# Designing a minibinder against SixA

The target is the phosphohistidine phosphatase SixA from Betaproteobacteria.

Target sequence: MDLILWRHAHAGDHLADPAEDLLRPLTPKGERQAARMAQWLQQHLTDSTRVLVSPASRTQQTATALGRVFKTVDALAPDRSVDELLAATRFPRSREAVLVVGHQPTLGLVAARLLDASDPTTPWPMKKGAVWWLRWREREDQPQITLHAVISPDML

Starting binder, the first template: MILGSDFMKFEDVIELIYSIGKSQGYEPKILERDDEKQKVRAILGDIEREAYLKNNILTLRILRRVN

Backbone model:
Amino acid sequence: MDLILWRHAHAGDHLADPAEDLLRPLTPKGERQAARMAQWLQQHLTDSTRVLVSPASRTQQTATALGRVFKTVDALAPDRSVDELLAATRFPRSREAVLVVGHQPTLGLVAARLLDASDPTTPWPMKKGAVWWLRWREREDQPQITLHAVISPDML
Amino acid sequence: MILGSDFMKFEDVIELIYSIGKSQGYEPKILERDDEKQKVRAILGDIEREAYLKNNILTLRILRRVN
């Protein structure tokens, strides 16, 4: 199974009210970042890739740049758990690749948990607008998880 | 579909290793680095890892836990 993690692009400053912070939009820089990454993803994603997106405005706007149908999933909202993300994606049993558009720290905690085979408390350093592409395979009676790509908008 | 990336360079892999170490509070210990094979073996915390680029595919895997 491929699990593709996409952190939302650059957004405005955090707002103290959680309801207002959910509506915080991408900046113009964030819009350009999302467009560049979406162009790269369009060249590499399969047509069968399932796209799951956090309800926050900044993740919705990031995903919209991809130009594909996507599903809004509350389990991907800010500050939700690693277990909720893994359940929503059906990791590692999905036959289709899954692209998640979400937030730190949860995305970085997923990467750390899978790639360290542990339950870390500190997320791996996923940049805004970046894509971390993970692959799970069962080989020789053991699961193998590899990091196949780390792409940030400034590389494009 | 499997990703090959023409944009990731071996120096980006090295930078990634140090970025992970910084985020986790570890100083990476580079055990071997082979620029021709685009391969590095390093200790991050209590884990020895191998990272390499081959055919534009990154592989980052655990070799062993260091006791």
């Amino acid at each position: 199974m491929d699990l593709i993690l996409w952190r939302h692009a650059h957004a405005g400053d955090h707002l103290a009210d959680p309801a207002e912070d959910l509506l915080r939009p991408l900046t113009p820089k964030g819009e350009r970042q999302a467009a560049r990454m979406a162009q790269w993803l369009q060249q590499h994603l399969t047509d069968s890739t399932r796209v799951l997106v956090s309800p926050a405005s900044r993740t919705q706007q990031t995903a919209t740049a991809l130009g594909r149908v996507f599903k809004t999933v509350d389990a991907l909202a800010p500050d939700r758990s690693v277990d909720e993300l893994l359940a929503a994606t059906r990791f590692p049993r999905s036959r289709e690749a899954v692209l998640v558009v979400g937030h730190q720290p949860t995305l970085g905690l997923v990467a750390a948990r899978l790639l360290d085979a542990s339950d870390p408390t500190t997320p791996w350093p996923m940049k805004k607008g970046a894509v971390w592409w993970l692959r799970w395979r069962e080989r020789e009676d053991q699961p193998q998880i590899t990091l196949h790509a780390v792409i940030s908008p400034d590389m494009l | 579909m499997i990703l090959g990336s023409d944009f990731m360079k071996f120096e980006d892999v090295i930078e990634l290793i140090y970025s992970i170490g910084k985020s986790q509070g570890y100083e990476p210990k580079i055990l071997e680095r082979d620029d021709e094979k685009q391969k590095v073996r390093a200790i991050l915390g209590d884990i020895e890892r191998e990272a390499y680029l081959k055919n534009n595919i990154l592989t980052l895997r655990i070799l062993r836990r260091v006791n």

Every structure and every effect on binding described here is a computed prediction, not a measurement.

## Helix 1 and the binder's two ends

What does S23A do in the binder's helix 1?

Result: The mutation is predicted to impair binding. Ser23 rests against target Pro125, whereas alanine only grazes target Thr122 and Pro123. Next door, binder Gln24 loses its hydrogen bond to the backbone of Pro123 and its contact with target Trp124. The serine may help position this part of the helix against the target loop.

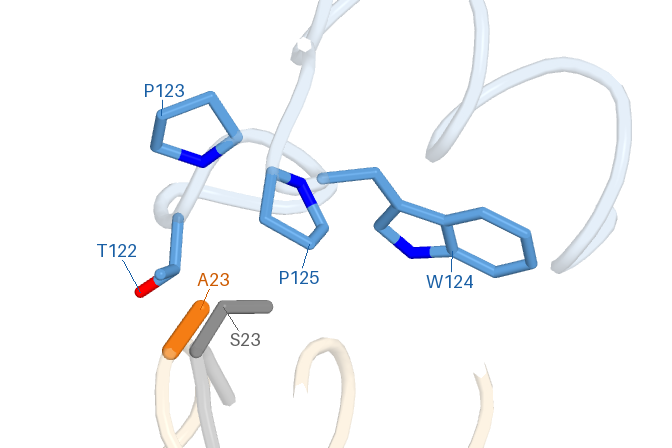
S23A beside target Thr122 to Pro125, with the old side chain gray, the new one orange and target residues blue. Throughout, dashed lines are the polar contacts of just the one model drawn; some don't hold up in repeat predictions, and the text doesn't count them.

How does L16Y/I20M fare in the same helix?

Result: This variant is computed to be strongly unfavorable. In the template, Leu16 meets target Trp132 and Val150, while Ile20 meets target Trp124 and Pro125. The variant cannot be placed reliably, so its contacts are unknown. A hydroxyl or a longer, flexible chain may suit these nonpolar surfaces poorly, but neither mutation is tested alone.

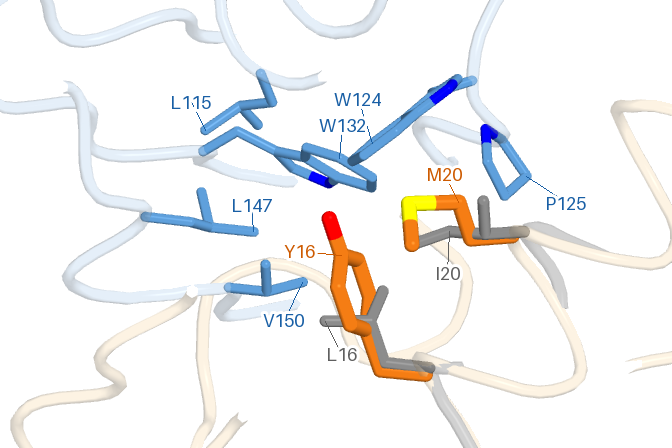
L16Y/I20M laid onto the template's pose, near target Trp124, Pro125, Trp132 and Val150.

What about R65Y, on the binder's strand 4?

Result: It scores far below the template. Arg65 hydrogen-bonds to the backbone of target Asp116 and Ala117, and with tyrosine no dependable binding arrangement emerges. Arginine's flexible reach and multiple donors probably serve this loop in a way that a rigid ring with one hydroxyl cannot.

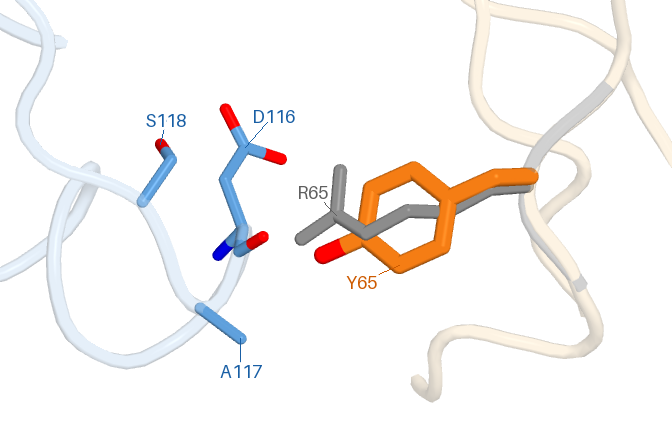
R65Y laid onto the template's pose, beside target Asp116, Ala117 and Ser118.

What follows from S5G/K22N, in the binder's N-terminal loop and helix 1?

Result: The pair is predicted to be tolerated, with no real gain. Neither position keeps a steady hold on the target before or after, which may explain the indifference. The pair is not kept.

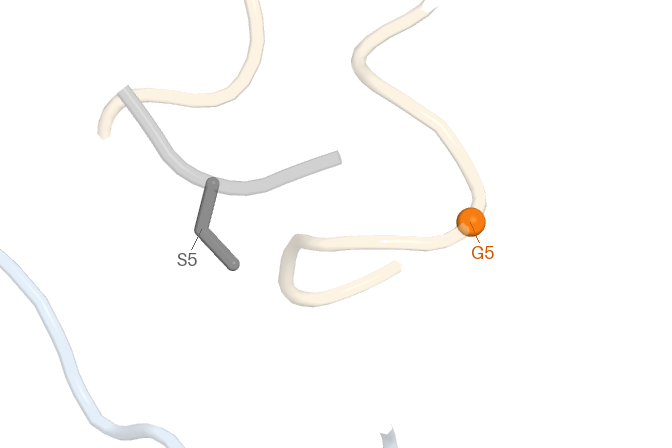
S5G with the old binder laid onto the new pose, and no target residue near enough to draw.

How does the N-terminal loop respond to G4P?

Result: The variant scores about level with the template. Gly4 has no lasting partner, while proline lies against target His44. The added contact brings no predicted benefit, so the starting design remains the template.

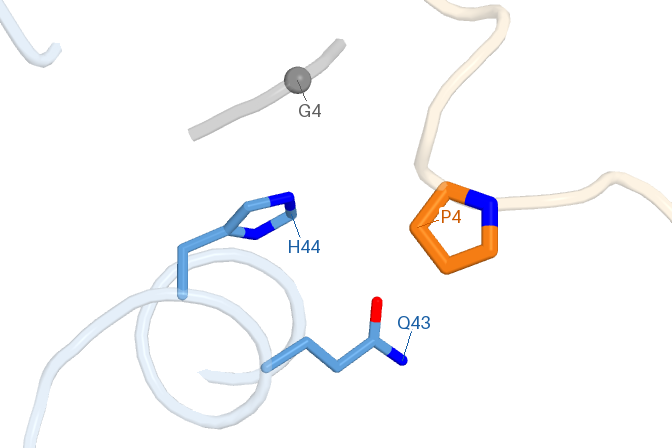
G4P near target Gln43 and His44, with the old binder laid onto the new pose.

## Facing the target's Trp124 loop and Val150 strand

What happens when S23N/I62Y alters helix 1 and strand 4 together?

Result: The combination is predicted to be severely damaging. Ser23 sits against target Pro125 and Ile62 against target Asp116, but the variant's placement is too uncertain to assign new contacts. Both replacements are larger, so crowding at either site is plausible.

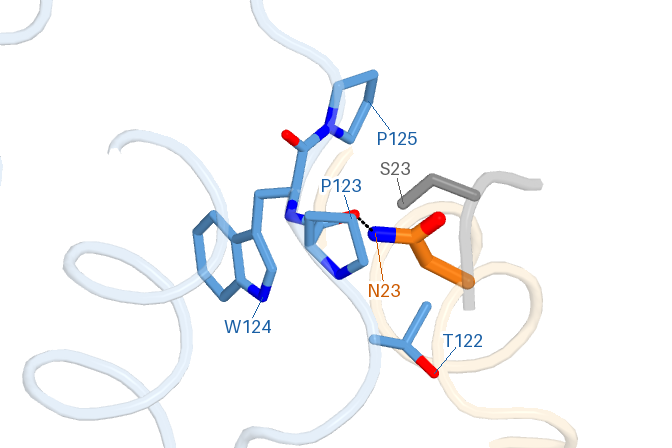
S23N beside target Thr122, Pro123, Trp124 and Pro125.

Where does M8I/R65L stand against the template?

Result: It scores far below, and no trustworthy complex is modelled. In the template, Met8 touches target Val150 and Arg65 bonds to the backbone of target Asp116 and Ala117. A leucine side chain cannot donate those hydrogen bonds. That reading agrees with R65Y, although the branched isoleucine at position 8 may also contribute.

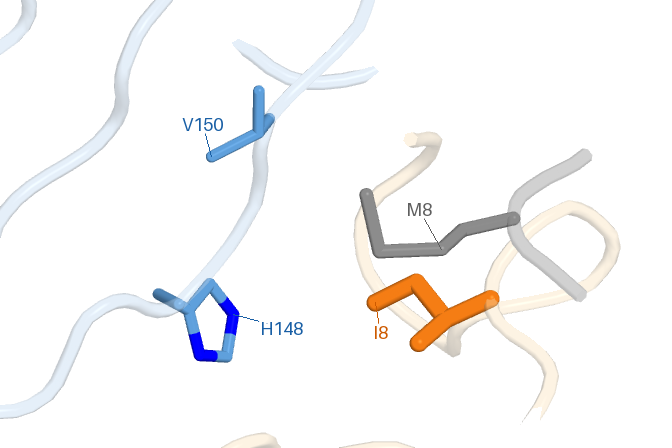
M8I near target His148 and Val150.

What is the effect of S19I, in helix 1?

Result: This single mutation is predicted to impair binding sharply. Ser19 only brushes target Pro125, yet isoleucine leaves the binder without a well-defined position on the target. So faint a contact does not explain the loss, though there may be too little room for a branched side chain.

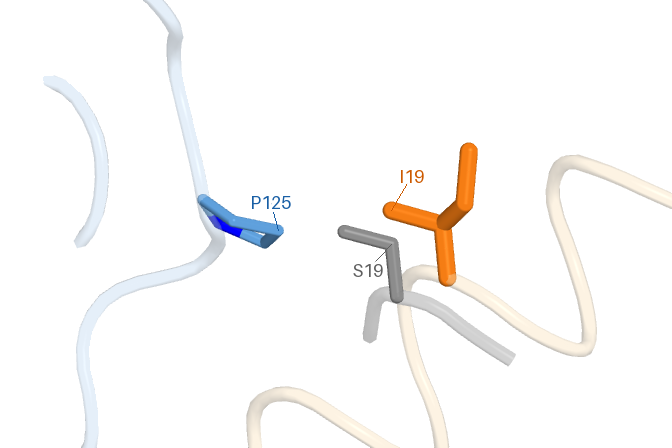
S19I next to target Pro125.

How does Q24R/I47V behave, with one mutation in helix 1 and one in strand 3?

Result: It is computed to be highly unfavorable. Gln24 hydrogen-bonds to the backbone of target Thr122 and Pro123 and lies against target Trp124, while Ile47 contacts target Asp116. The variant's own contacts cannot be read reliably. Arginine may be too long for the glutamine's niche, or valine too short to replace isoleucine.

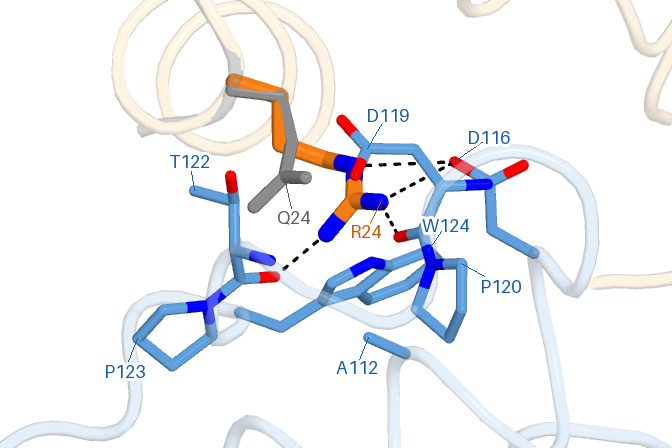
Q24R among target residues including Asp116, Asp119, Thr122, Pro123 and Trp124.

What does L16F do in helix 1?

Result: It is predicted to improve binding and becomes the new template. Phe16 keeps leucine's contacts with target Trp132 and Val150 and also reaches target Leu147. The larger ring plausibly fills this hydrophobic patch more fully. The loss with L16Y/I20M may therefore stem from the hydroxyl or the methionine rather than from the ring.

The binder also shifts. Its Leu58 gains a backbone hydrogen bond with target Val150, and its Ile57 trades target His148 for Ala149 and Ile151. Binder Phe7 and Met8 let go of target Leu156 and Val150, respectively.

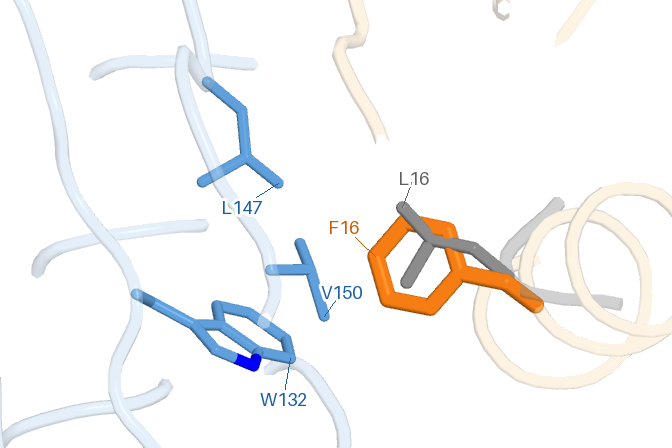
L16F with target Trp132, Leu147 and Val150.

## Strand 4 and the N-terminal loop

With Phe16 in place, what comes of S23D/L60V?

Result: The variant is predicted to be very damaging. In this template, Ser23 skims target Thr122 to Pro125. Binder Leu60 nestles against target Trp124 and Leu147 and shares a backbone hydrogen bond with the latter. No credible arrangement is found for the variant. Aspartate could put a negative charge near the loop's carbonyl oxygens, and valine could leave a hydrophobic gap, but the effects cannot be separated.

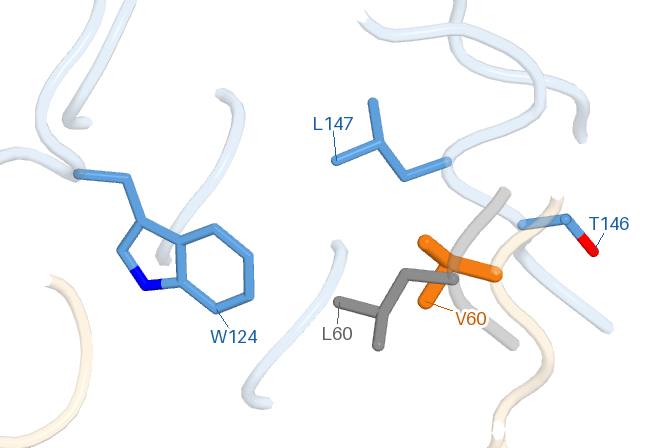
L60V laid onto the template's pose, beside target Trp124, Thr146 and Leu147.

What does the charge reversal D6R bring to the N-terminal loop?

Result: It is computed to be neutral and is not kept at this step. Asp6 makes only glancing contact with target Asp154 and Met155. Arginine does likewise, extending to target Leu156. No salt bridge with Asp154 appears, which suggests that charge matters little here.

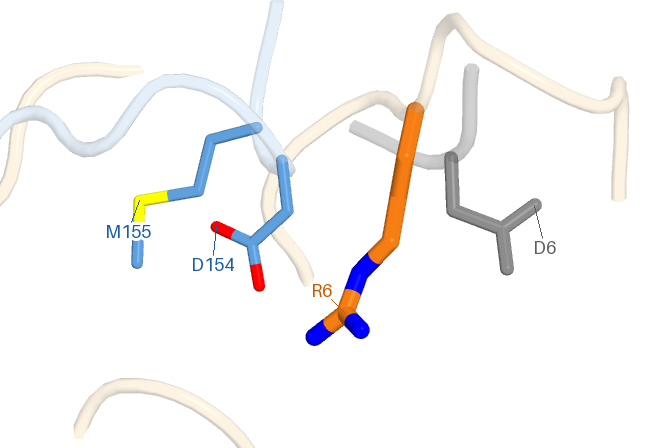
D6R near target Asp154 and Met155.

How does strand 4 take L58M?

Result: The mutation is predicted to be tolerated, and the template stays as it is. Both residues lean on target Val150 and form a backbone hydrogen bond with it. That bond needs no particular side chain, and methionine apparently offers a comparable nonpolar surface.

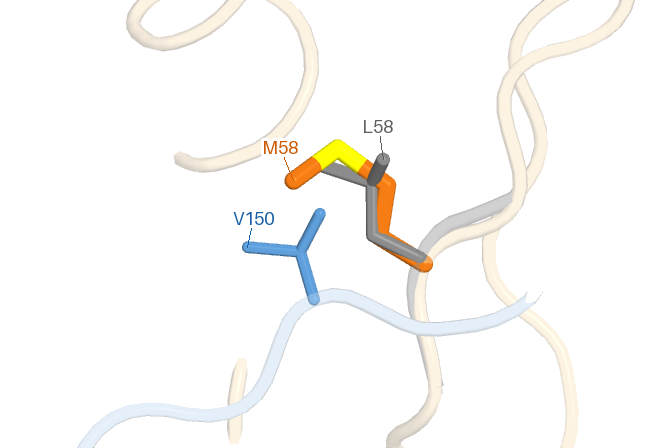
L58M beside target Val150.

## Around the target's Leu115 and Asp116

What happens with S5G/R49Y, in the N-terminal loop and strand 3?

Result: The pair is computed to be favorable, and both mutations join L16F in the template. Arg49 forms a salt bridge with target Asp116, hydrogen-bonds to the backbone of target Leu115 and contacts target Trp124. Tyrosine gives up the salt bridge but retains the other two interactions. Position 5 stays peripheral, its faint contact moving from target Asp154 to Met155 and Leu156.

The binder shifts again, and its Ser23 now bonds to the backbone of target Pro123 in place of Gln24. Target Ser118 gains a contact with binder Tyr26 and a hydrogen bond with the backbone of binder Leu44, while binder Ile57 leaves target Ile151. Because S5G/K22N changes little, tyrosine seems the likelier cause, perhaps by reseating the binder along this loop, but it is never tested alone.

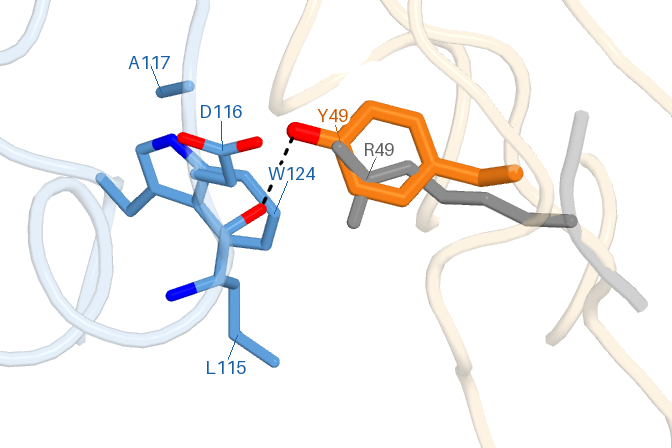
R49Y with target Leu115, Asp116, Ala117 and Trp124.

What does L60W do on strand 4?

Result: It scores far below the template. Leu60 now lies against target Leu115 and Trp124. Tryptophan keeps Trp124 and the backbone hydrogen bond with target Leu147, but its side chain meets Leu147 instead of Leu115.

Other contacts rearrange too. Binder Phe7 gains target Trp40, binder Phe16 gains Trp124, binder Met8 moves from target Met155 to Val150, and binder Ile57 loses target Ala149. The bulky ring probably distorts a close fit, and the new contacts do not compensate.

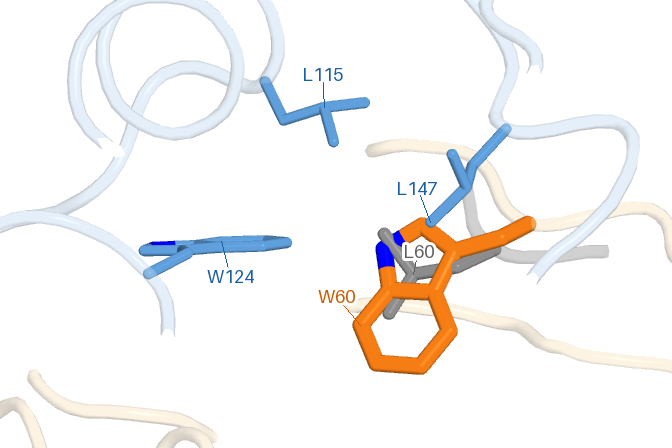
L60W with target Leu115, Trp124 and Leu147.

How does D6R/I62V compare, changing the N-terminal loop and strand 4?

Result: It is predicted to be advantageous, and both mutations are kept. Ile62 touches target Leu115 and Asp116, whereas valine touches only Leu115, and binder Tyr49 now settles against Leu115 as well. Position 6 remains marginal, grazing target Asp154 and Met155 instead of Met155 and Leu156. D6R alone is neutral on an earlier template, so the smaller valine may be responsible, perhaps by allowing closer packing around Leu115. A joint effect remains possible.

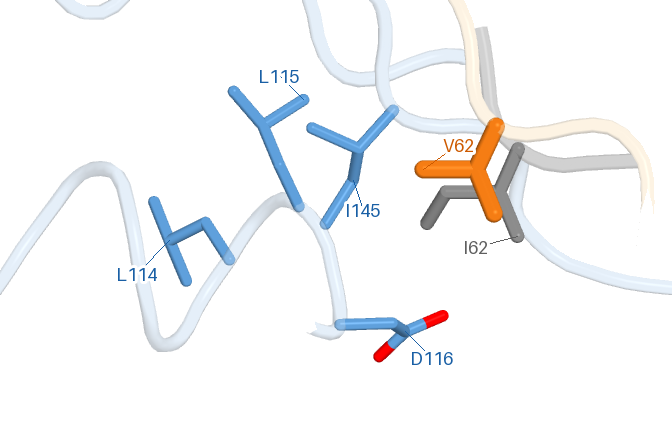
I62V near target Leu114, Leu115, Asp116 and Ile145.

## The whole interface

The best design carries S5G/D6R/L16F/R49Y/I62V and scores far above the starting binder, with a confidently predicted interface.

Final sequence: MILGGRFMKFEDVIEFIYSIGKSQGYEPKILERDDEKQKVRAILGDIEYEAYLKNNILTLRVLRRVN

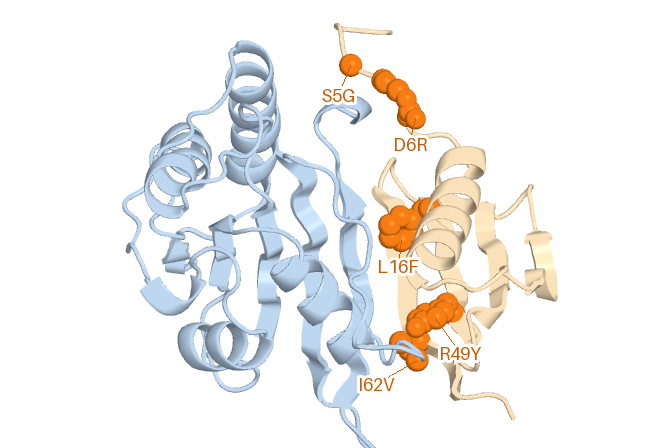
The final complex, with the target pale blue, the binder pale orange and side chains that differ from the start as orange spheres.

What does SixA want from a binder? The predictions favor a strand 4 that pairs with the target's backbone, binder Leu58 with Val150 and binder Leu60 with Leu147. Around it they favor nonpolar side chains of fitting size: phenylalanine at 16 against target Trp132, Leu147 and Val150, leucine at 60, and leucine or methionine at 58. The best design also sets Tyr49 and Val62 against target Leu115, though each arrives with a second mutation.

Along the target loop, the favored design keeps Ile20 against target Trp124 and uses the uncharged, polar Ser23 and Gln24 to hydrogen-bond to the backbone. The predictions also favor retaining binder Ser19 and Arg65, although neither is among the final design's steady contacts. Binder positions 4 to 6 accept the mutations tried.

The predictions disfavor isoleucine at 19, alanine at 23, tryptophan at 60 and tyrosine at 65, and more tentatively each mutation in the damaging pairs. Above all, they favor matching size to the site, with an aromatic ring at 16 and a compact leucine at 60.